# Substitutions in a helical minibinder against a MerR regulator

Target, a MerR family transcriptional regulator from Paenibacillaceae, or possibly one domain of it: MLTVGEAAERLGITAYTLRYYEKIRLLPEPARRGPGKARLYSEEDLRFIRFLLSLKDTGMSLAHIAIFVKDGCLLDRAPSGNEDLTDAVTNRLDILQQHYTELEAQQAKLSEIMALTREKIEFYSDVLISRGEKFRGSGEQHLN

Starting binder, 82 residues: NEEEEILRELAEYARALLKEAGDGSYSEEELALMVEFFRDFIREMMEDGISKEEIERILASIIKEMDPELAEMIIAVGRAKQ

Backbone model:
Amino acid sequence: MLTVGEAAERLGITAYTLRYYEKIRLLPEPARRGPGKARLYSEEDLRFIRFLLSLKDTGMSLAHIAIFVKDGCLLDRAPSGNEDLTDAVTNRLDILQQHYTELEAQQAKLSEIMALTREKIEFYSDVLISRGEKFRGSGEQHLN
Amino acid sequence: NEEEEILRELAEYARALLKEAGDGSYSEEELALMVEFFRDFIREMMEDGISKEEIERILASIIKEMDPELAEMIIAVGRAKQ
Repeated sequence: MLTVGEAAERLGITAYTLRYYEKIRLLPEPARRGPGKARLYSEEDLRFIRFLLSLKDTGMSLAHIAIFVKDGCLLDRAPSGNEDLTDAVTNRLDILQQHYTELEAQQAKLSEIMALTREKIEFYSDVLISRGEKFRGSGEQHLN
Repeated sequence: NEEEEILRELAEYARALLKEAGDGSYSEEELALMVEFFRDFIREMMEDGISKEEIERILASIIKEMDPELAEMIIAVGRAKQ
């Protein structure tokens, strides 16, 4: 179990950013445990929070992220077995399916950028090799 | 008292930052809801012993990054309390 300060450090954000996100219901609030009822984060809590922050970082709207945070795990809340649960699960599934399509588009774009970057790396590497050969007596060819 | 005065000053600072960030796009109701949210948050930071100057920096950082989507979440939290 981790304190709010320890959790924030692991997540790469400030403790007050973590508390702010919890207060606006962008992230789930951890259970209060132990003497003094401190905010304590489990490894499972951190995995879920990292997932939500990754959704945010990859462009999911905050309104959609908040839907995942609402009421925690719907299946664990002892549902009455009514249509409201089915609608809630379907809505979450639709959001994830839509985001997965966006992630595929981002992956394709990233692949293009990686190829272009590799070409540029090769170009500048060749320039450096040519300059080394020039210092040994070989001519260099192009610089840009 | 002194703590109430500091809270009032910080809430006014948050209000000014919100007005600047929104550039006139928030209604008076929306602004009031956001200020109440930040008043509660400021109170928590003061209870943790955070200095006035550091609270100002935290508020500026949060509100500077705030876009319409974050503002809508804050407003929704405030409306849920009504």

The site was a largely helical surface of the target, where Tyr16, Tyr20, Ile24, Leu26 and Leu62 offered aromatic and aliphatic packing beside the positively charged Arg19 and Lys23. The binder covered it mainly with helices 2, 3 and 4.

All structures here were computed, so every effect on binding is a prediction and not a measurement. Each round altered the best design so far, called the template, and was compared with it. Substitutions always refer to the binder.

## The tyrosine patch and its surroundings

The first round changed glutamate 72 to glutamine on helix 4, where Glu72 had no lasting contact with the target. Predicted binding was about the same, and the template stayed. Gln72 made no steady contact either, which probably explains why losing the charge mattered little.

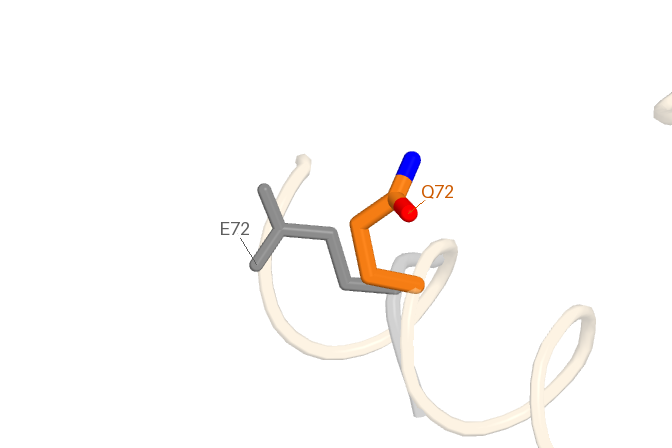
Glutamate 72 to glutamine, with the old side chain gray and the new one orange; target residues, blue in these close-ups, are too distant to appear here. These views use one predicted model apiece and draw its polar contacts as dashes; the description keeps to bonds found in a majority of the models.

Round 2 changed isoleucine 58 to alanine on helix 3. Ile58 had packed against the target's Tyr16. The variant was predicted to bind better and became the template. Ala58 still touched Tyr16, and the binder's Ser61 gained a hydrogen bond to that tyrosine, while Met45 and Ile50 lost contact with it. The smaller side chain may have let the ring settle against helix 3, within reach of the serine.

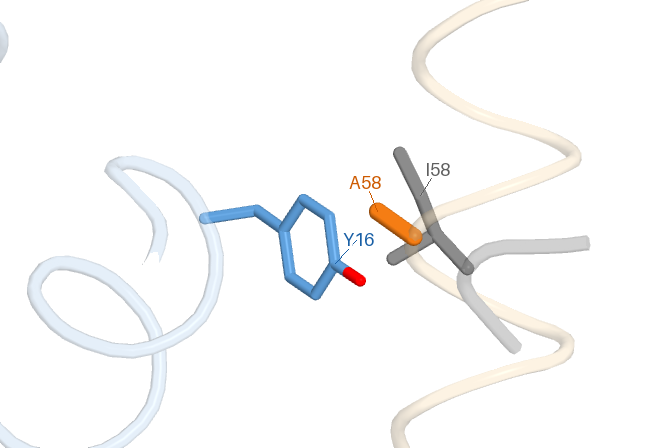
Isoleucine 58 to alanine, with the target's Tyr16.

Round 3 combined isoleucine 62 to glutamate with leucine 70 to glycine. Ile62 had rested on the target's Tyr16 and Tyr20, and Leu70 on the target's Leu62. The pair came out far behind in the prediction, with no reliable bound arrangement. A charge against aromatic rings and a flexible glycine within helix 4 were both plausible causes.

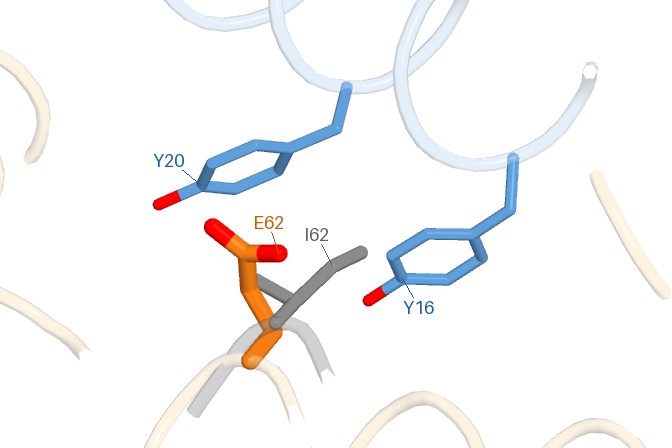
Isoleucine 62 to glutamate, with the target's Tyr16 and Tyr20.

In round 4, phenylalanine 37 to valine accompanied alanine 80 to glutamate. Phe37, on helix 2, had covered the target's Tyr20, Lys23 and Ile24, whereas Ala80, on helix 4, only grazed its Arg25. This design was expected to be a much weaker binder. Glu80 formed a salt bridge with Arg25, but Val37 scarcely reached Ile24, and the binder's Ser61 lost its hydrogen bond. Losing the broad phenyl ring probably cost more than a peripheral ion pair could repay.

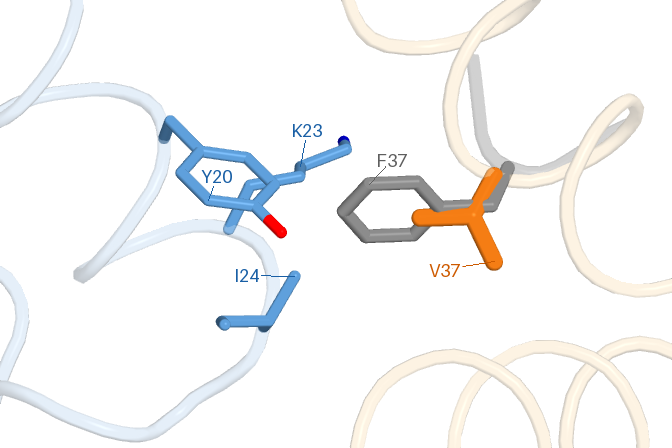
Phenylalanine 37 to valine, with the target's Tyr20, Lys23 and Ile24.

Round 5 paired isoleucine 62 to leucine with isoleucine 74 to phenylalanine. Both isoleucines had packed on the target's Tyr20, and Ile62 on Tyr16 too. The variant was predicted to bind far worse and could not be placed on the target with confidence. Since both replacements were hydrophobic, shape was the likely problem: leucine branches differently, and phenylalanine needs more room.

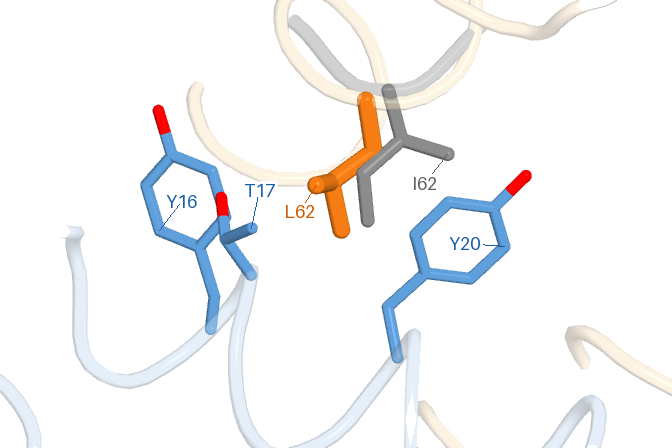
Isoleucine 62 to leucine, laid onto the earlier design's pose, with the target's Tyr16, Thr17 and Tyr20.

Round 6 made the substitutions alanine 58 to isoleucine and isoleucine 62 to tyrosine. Both old residues had touched the target's Tyr16, with Ile62 also meeting Tyr20. Together they were expected to hurt greatly, and the model found no convincing complex. Enlarging side chains on adjacent helical turns may have crowded the target's tyrosines.

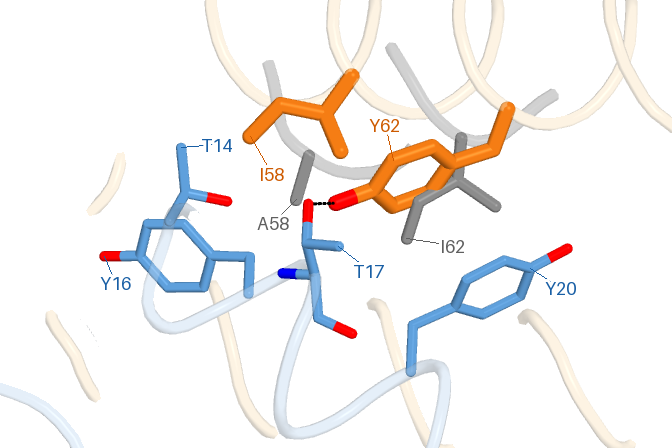
Alanine 58 to isoleucine and isoleucine 62 to tyrosine, with the target's Thr14, Tyr16, Thr17 and Tyr20.

Round 7 changed alanine 58 to serine and serine 61 to asparagine. Both had packed on the target's Tyr16, and the binder's Ser61 had hydrogen-bonded to it. The prediction put this variant far behind. Ser58 kept touching the ring, but Asn61 had no steady contact, and Met45 and Ile50 returned to Tyr16 as in the starting design. The pair seemed to undo the arrangement gained in round 2.

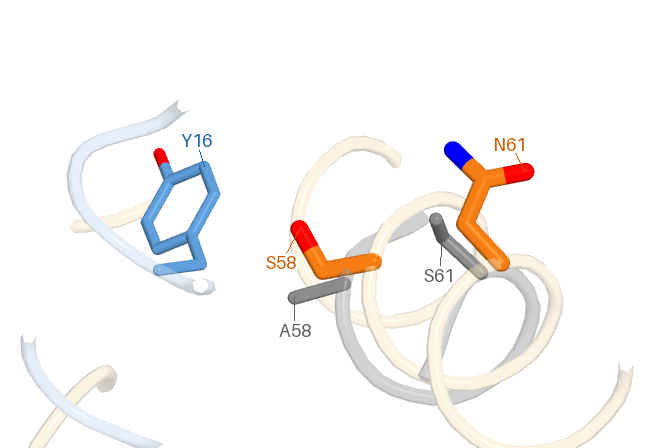
Alanine 58 to serine and serine 61 to asparagine, with the target's Tyr16.

## The polar rim and the adjoining core

Round 8 shortened glutamate 69 to aspartate on helix 4. Glu69 had packed on the target's Ser61 and Leu62 and hydrogen-bonded to the backbone of that leucine. The variant was expected to be a weaker binder. Asp69 kept only the Leu62 packing. With the charge unchanged, reach was the likely issue, as the shorter side chain no longer bonded to the backbone.

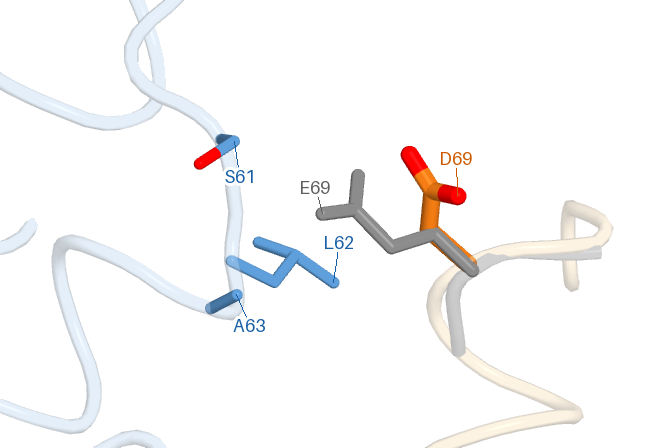
Glutamate 69 to aspartate, with the target's Ser61, Leu62 and Ala63.

Round 9 tested isoleucine 62 to lysine alone, at the position lying against the target's Tyr16 and Tyr20. It was predicted to bind worse. Lys62 still packed on both rings and added a hydrogen bond to the target's Thr17, but the binder's Ser61 lost its bond to Tyr16. Lysine's hydrocarbon stem apparently replaced the compact isoleucine only imperfectly.

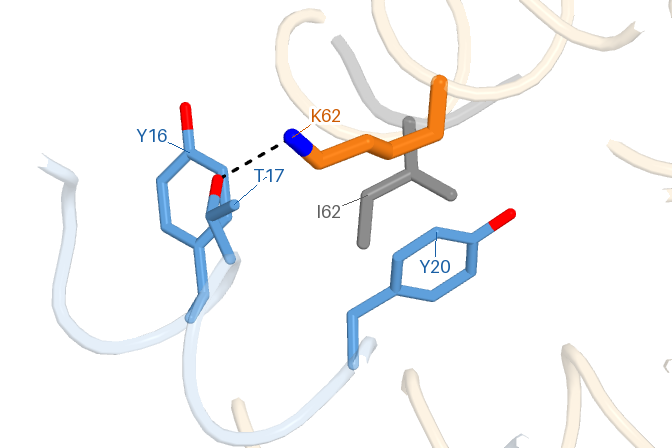
Isoleucine 62 to lysine, with the target's Tyr16, Thr17 and Tyr20.

Round 10 joined glutamate 44 to aspartate with lysine 81 to methionine. Glu44, on helix 2, had packed on the target's Lys23 and formed salt bridges with it and with Arg39; Lys81 had no persistent contact. The pair came out ahead in the prediction and was carried forward. Asp44 kept the Arg39 bridge, the binder's Asp40 now paired with Lys23, and Met81 made no steady contact. The acids may have shared the basic patch more comfortably, though removing a positive charge could also have helped.

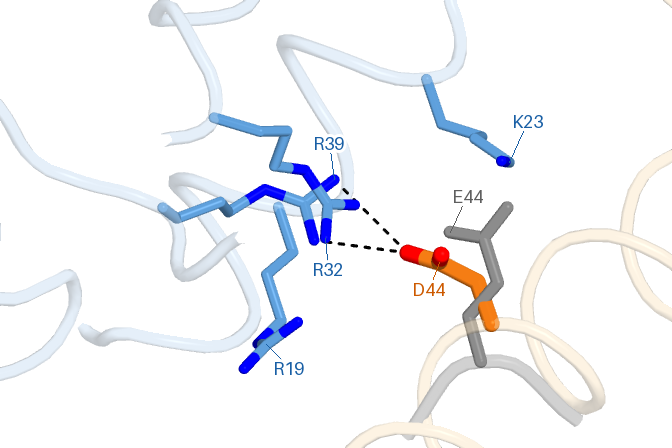
Glutamate 44 to aspartate, with the target's Arg19, Lys23, Arg32 and Arg39.

Round 11 brought aspartate 40 to serine and alanine 58 to asparagine. Asp40 had bridged to the target's Lys23, and Ala58 had touched its Tyr16. The combination was expected to hurt. Ser40 hydrogen-bonded to Lys23, and Asn58 still packed on Tyr16. Either the lost ion pair or the larger, polar group beside the ring could have been responsible.

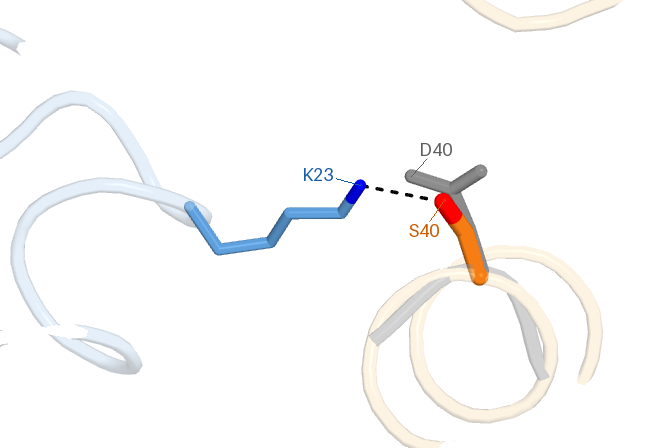
Aspartate 40 to serine, with the target's Lys23.

Round 12 enlarged phenylalanine 37 to tryptophan and alanine 58 to valine. Phe37 had lain across the target's Tyr20, Lys23 and Ile24, and Ala58 against its Tyr16. A far weaker binder was predicted, with no dependable docking arrangement. One or both positions probably lacked room for the extra bulk.

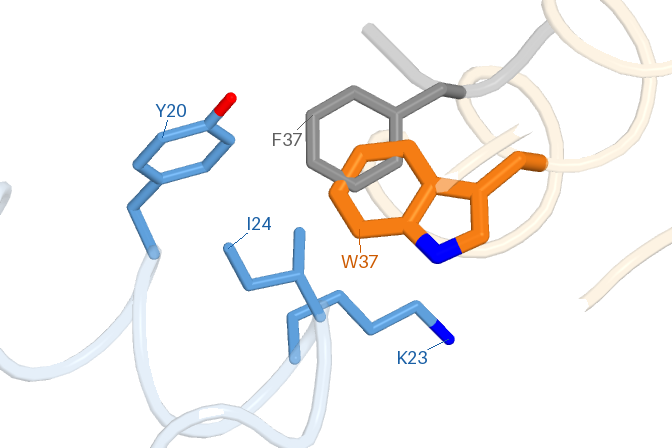
Phenylalanine 37 to tryptophan, with the target's Tyr20, Lys23 and Ile24.

## Helix 4 and its neighbors on helix 2

Round 13 changed leucine 70 to glutamate and alanine 80 to glutamate. Leu70 had packed on the target's Leu62, and Ala80 had just brushed its Arg25. This design was predicted to bind better and became the template. Glu70 packed on and hydrogen-bonded to the target's Tyr20, while Glu80 bridged to Arg25. A tyrosine hydroxyl is a good partner for a carboxylate, which may explain why a charge could replace leucine here, though the substitutions were not tested singly.

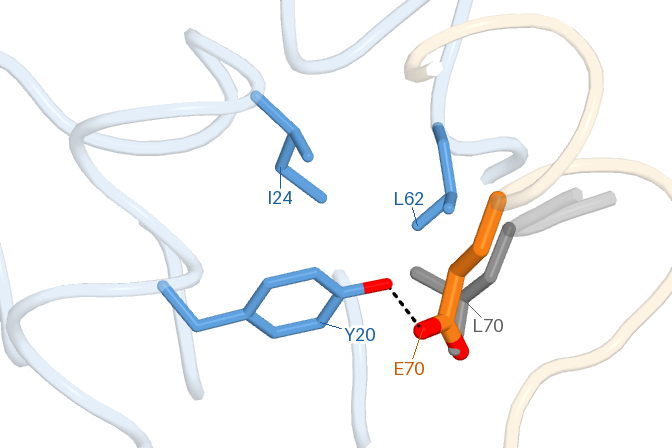
Leucine 70 to glutamate, with the target's Tyr20, Ile24 and Leu62.

Round 14 changed glutamate 80 to methionine, replacing the partner in the salt bridge with the target's Arg25. The prediction was essentially level, so Glu80 stayed. Met80 packed against Arg25, suggesting that contact along the arginine served about as well as pairing with its charge.

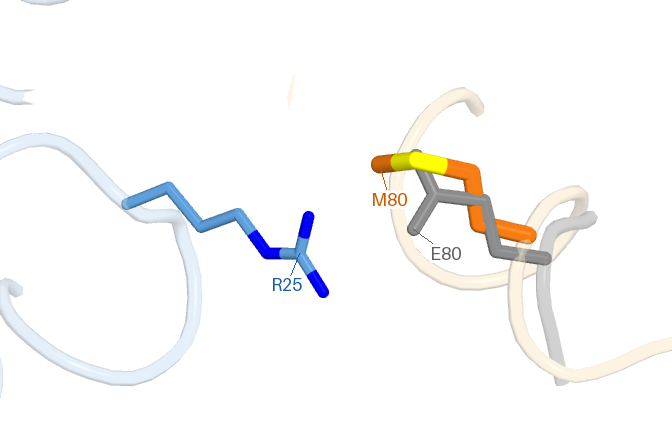
Glutamate 80 to methionine, with the target's Arg25.

Round 15 introduced phenylalanine 41 to lysine and glutamate 69 to lysine. Phe41, on helix 2, had packed on the target's Arg19 and Tyr20. Glu69 had touched the target's Ser61 and Leu62 and bonded to the backbone of Leu62 and Ala63. The variant fell far behind in the prediction and had no trustworthy bound structure. Lys41 probably faced repulsion from the basic patch, and lysine at 69 could not accept backbone hydrogen bonds.

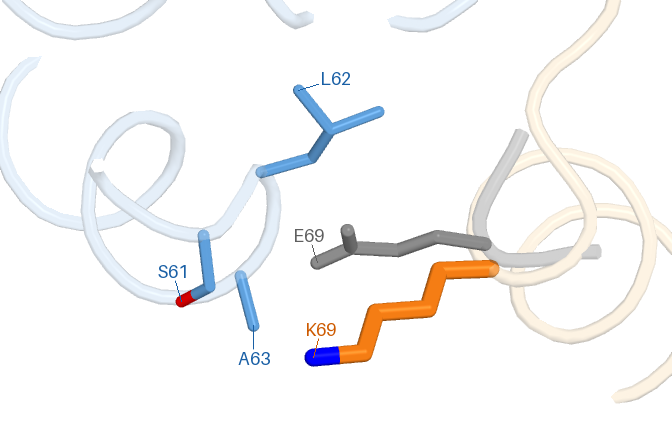
Glutamate 69 to lysine, laid onto the earlier design's pose, with the target's Ser61, Leu62 and Ala63.

Round 16 combined glutamate 69 to methionine with valine 77 to tyrosine. Glu69 had held the target's backbone at Leu62 and Ala63, and Val77 had packed on its Ile24 and Arg25. Binding was predicted to be much worse. Met69 only packed on Leu62, Tyr77 traded Ile24 for Lys23, and the binder's Asp44 lost the bridges it had by then formed with the target's Arg19 and Arg32. Missing backbone bonds and a disruptive ring may both have contributed.

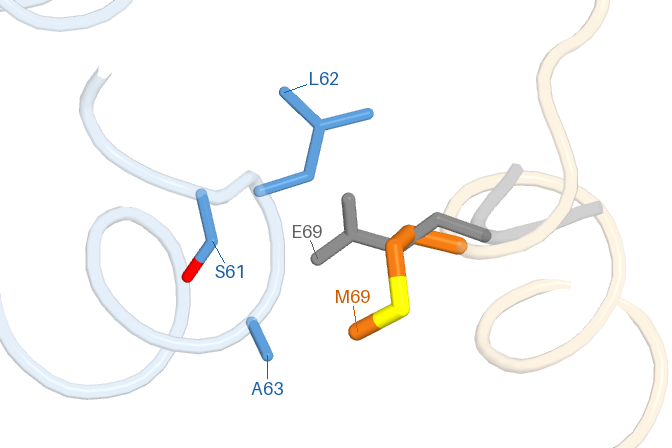
Glutamate 69 to methionine, with the target's Ser61, Leu62 and Ala63.

In round 17, aspartate 40 to methionine came with glutamate 80 to glutamine. These acids had bridged to the target's Lys23 and Arg25, respectively. Little change in binding was expected, and the template stood. Met40 packed on Lys23 and Gln80 hydrogen-bonded to Arg25, so neither charge appeared essential when another contact replaced it.

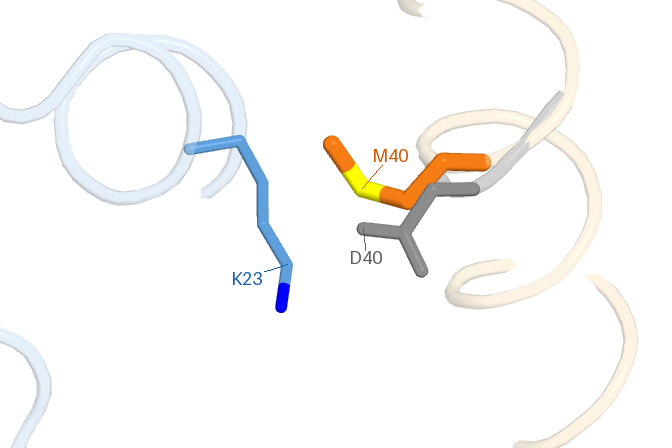
Aspartate 40 to methionine, with the target's Lys23.

Round 18 paired alanine 58 to serine with glutamate 70 to tryptophan. Ala58 had touched the target's Tyr16, and Glu70 had packed on and hydrogen-bonded to its Tyr20. The design was expected to be a far weaker binder. Ser58 still met Tyr16, while Trp70 spread across the target's Tyr20, Tyr21, Ile24, Leu26, Lys56 and Leu62. However, the Tyr20 hydrogen bond vanished and the binder's Met73 lost the target's Leu26. The indole may have disturbed a good fit, although Ser58 could have shared the blame.

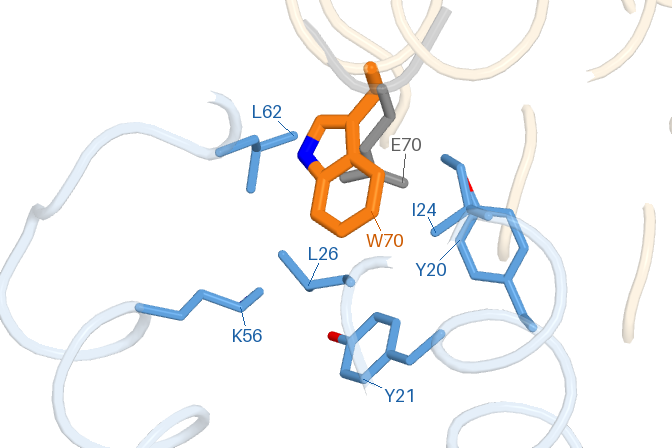
Glutamate 70 to tryptophan, with the target's Tyr20, Tyr21, Ile24, Leu26, Lys56 and Leu62.

## The whole interface

The best design was the template from round 13, carrying Asp44, Ala58, Glu70, Glu80 and Met81. It was predicted to bind far better than the starting design, with a confidently modeled interface.

Its sequence: NEEEEILRELAEYARALLKEAGDGSYSEEELALMVEFFRDFIRDMMEDGISKEEIERALASIIKEMDPEEAEMIIAVGREMQ

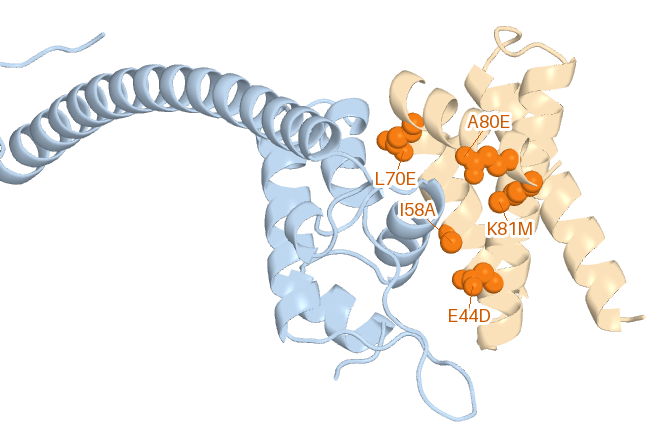
The final complex, with the target pale blue, the binder pale orange and side chains that differ from the start as orange spheres.

The predictions favored a closely fitted hydrophobic center. The binder's Phe37, Phe41, Ile62 and Ile74 surrounded the target's Tyr20, while Met73 and Val77 covered its Ile24. The target's Tyr16 was best served by a small alanine at binder position 58 and a hydrogen-bonding serine at 61. Glutamate suited position 69, where it reached the target's backbone, and position 70, where it met Tyr20.

Acids at binder positions 44 and 48 complemented the target's basic patch around Arg19 and Arg39, while positions 40 and 80 also tolerated long neutral side chains. The predictions argued against shortening Glu69 or placing a charge at 62. With less certainty, because those substitutions came in pairs, they also disfavored shrinking Phe37, putting lysine at 41 or 69, and adding bulk to the center, even when it brought more contact.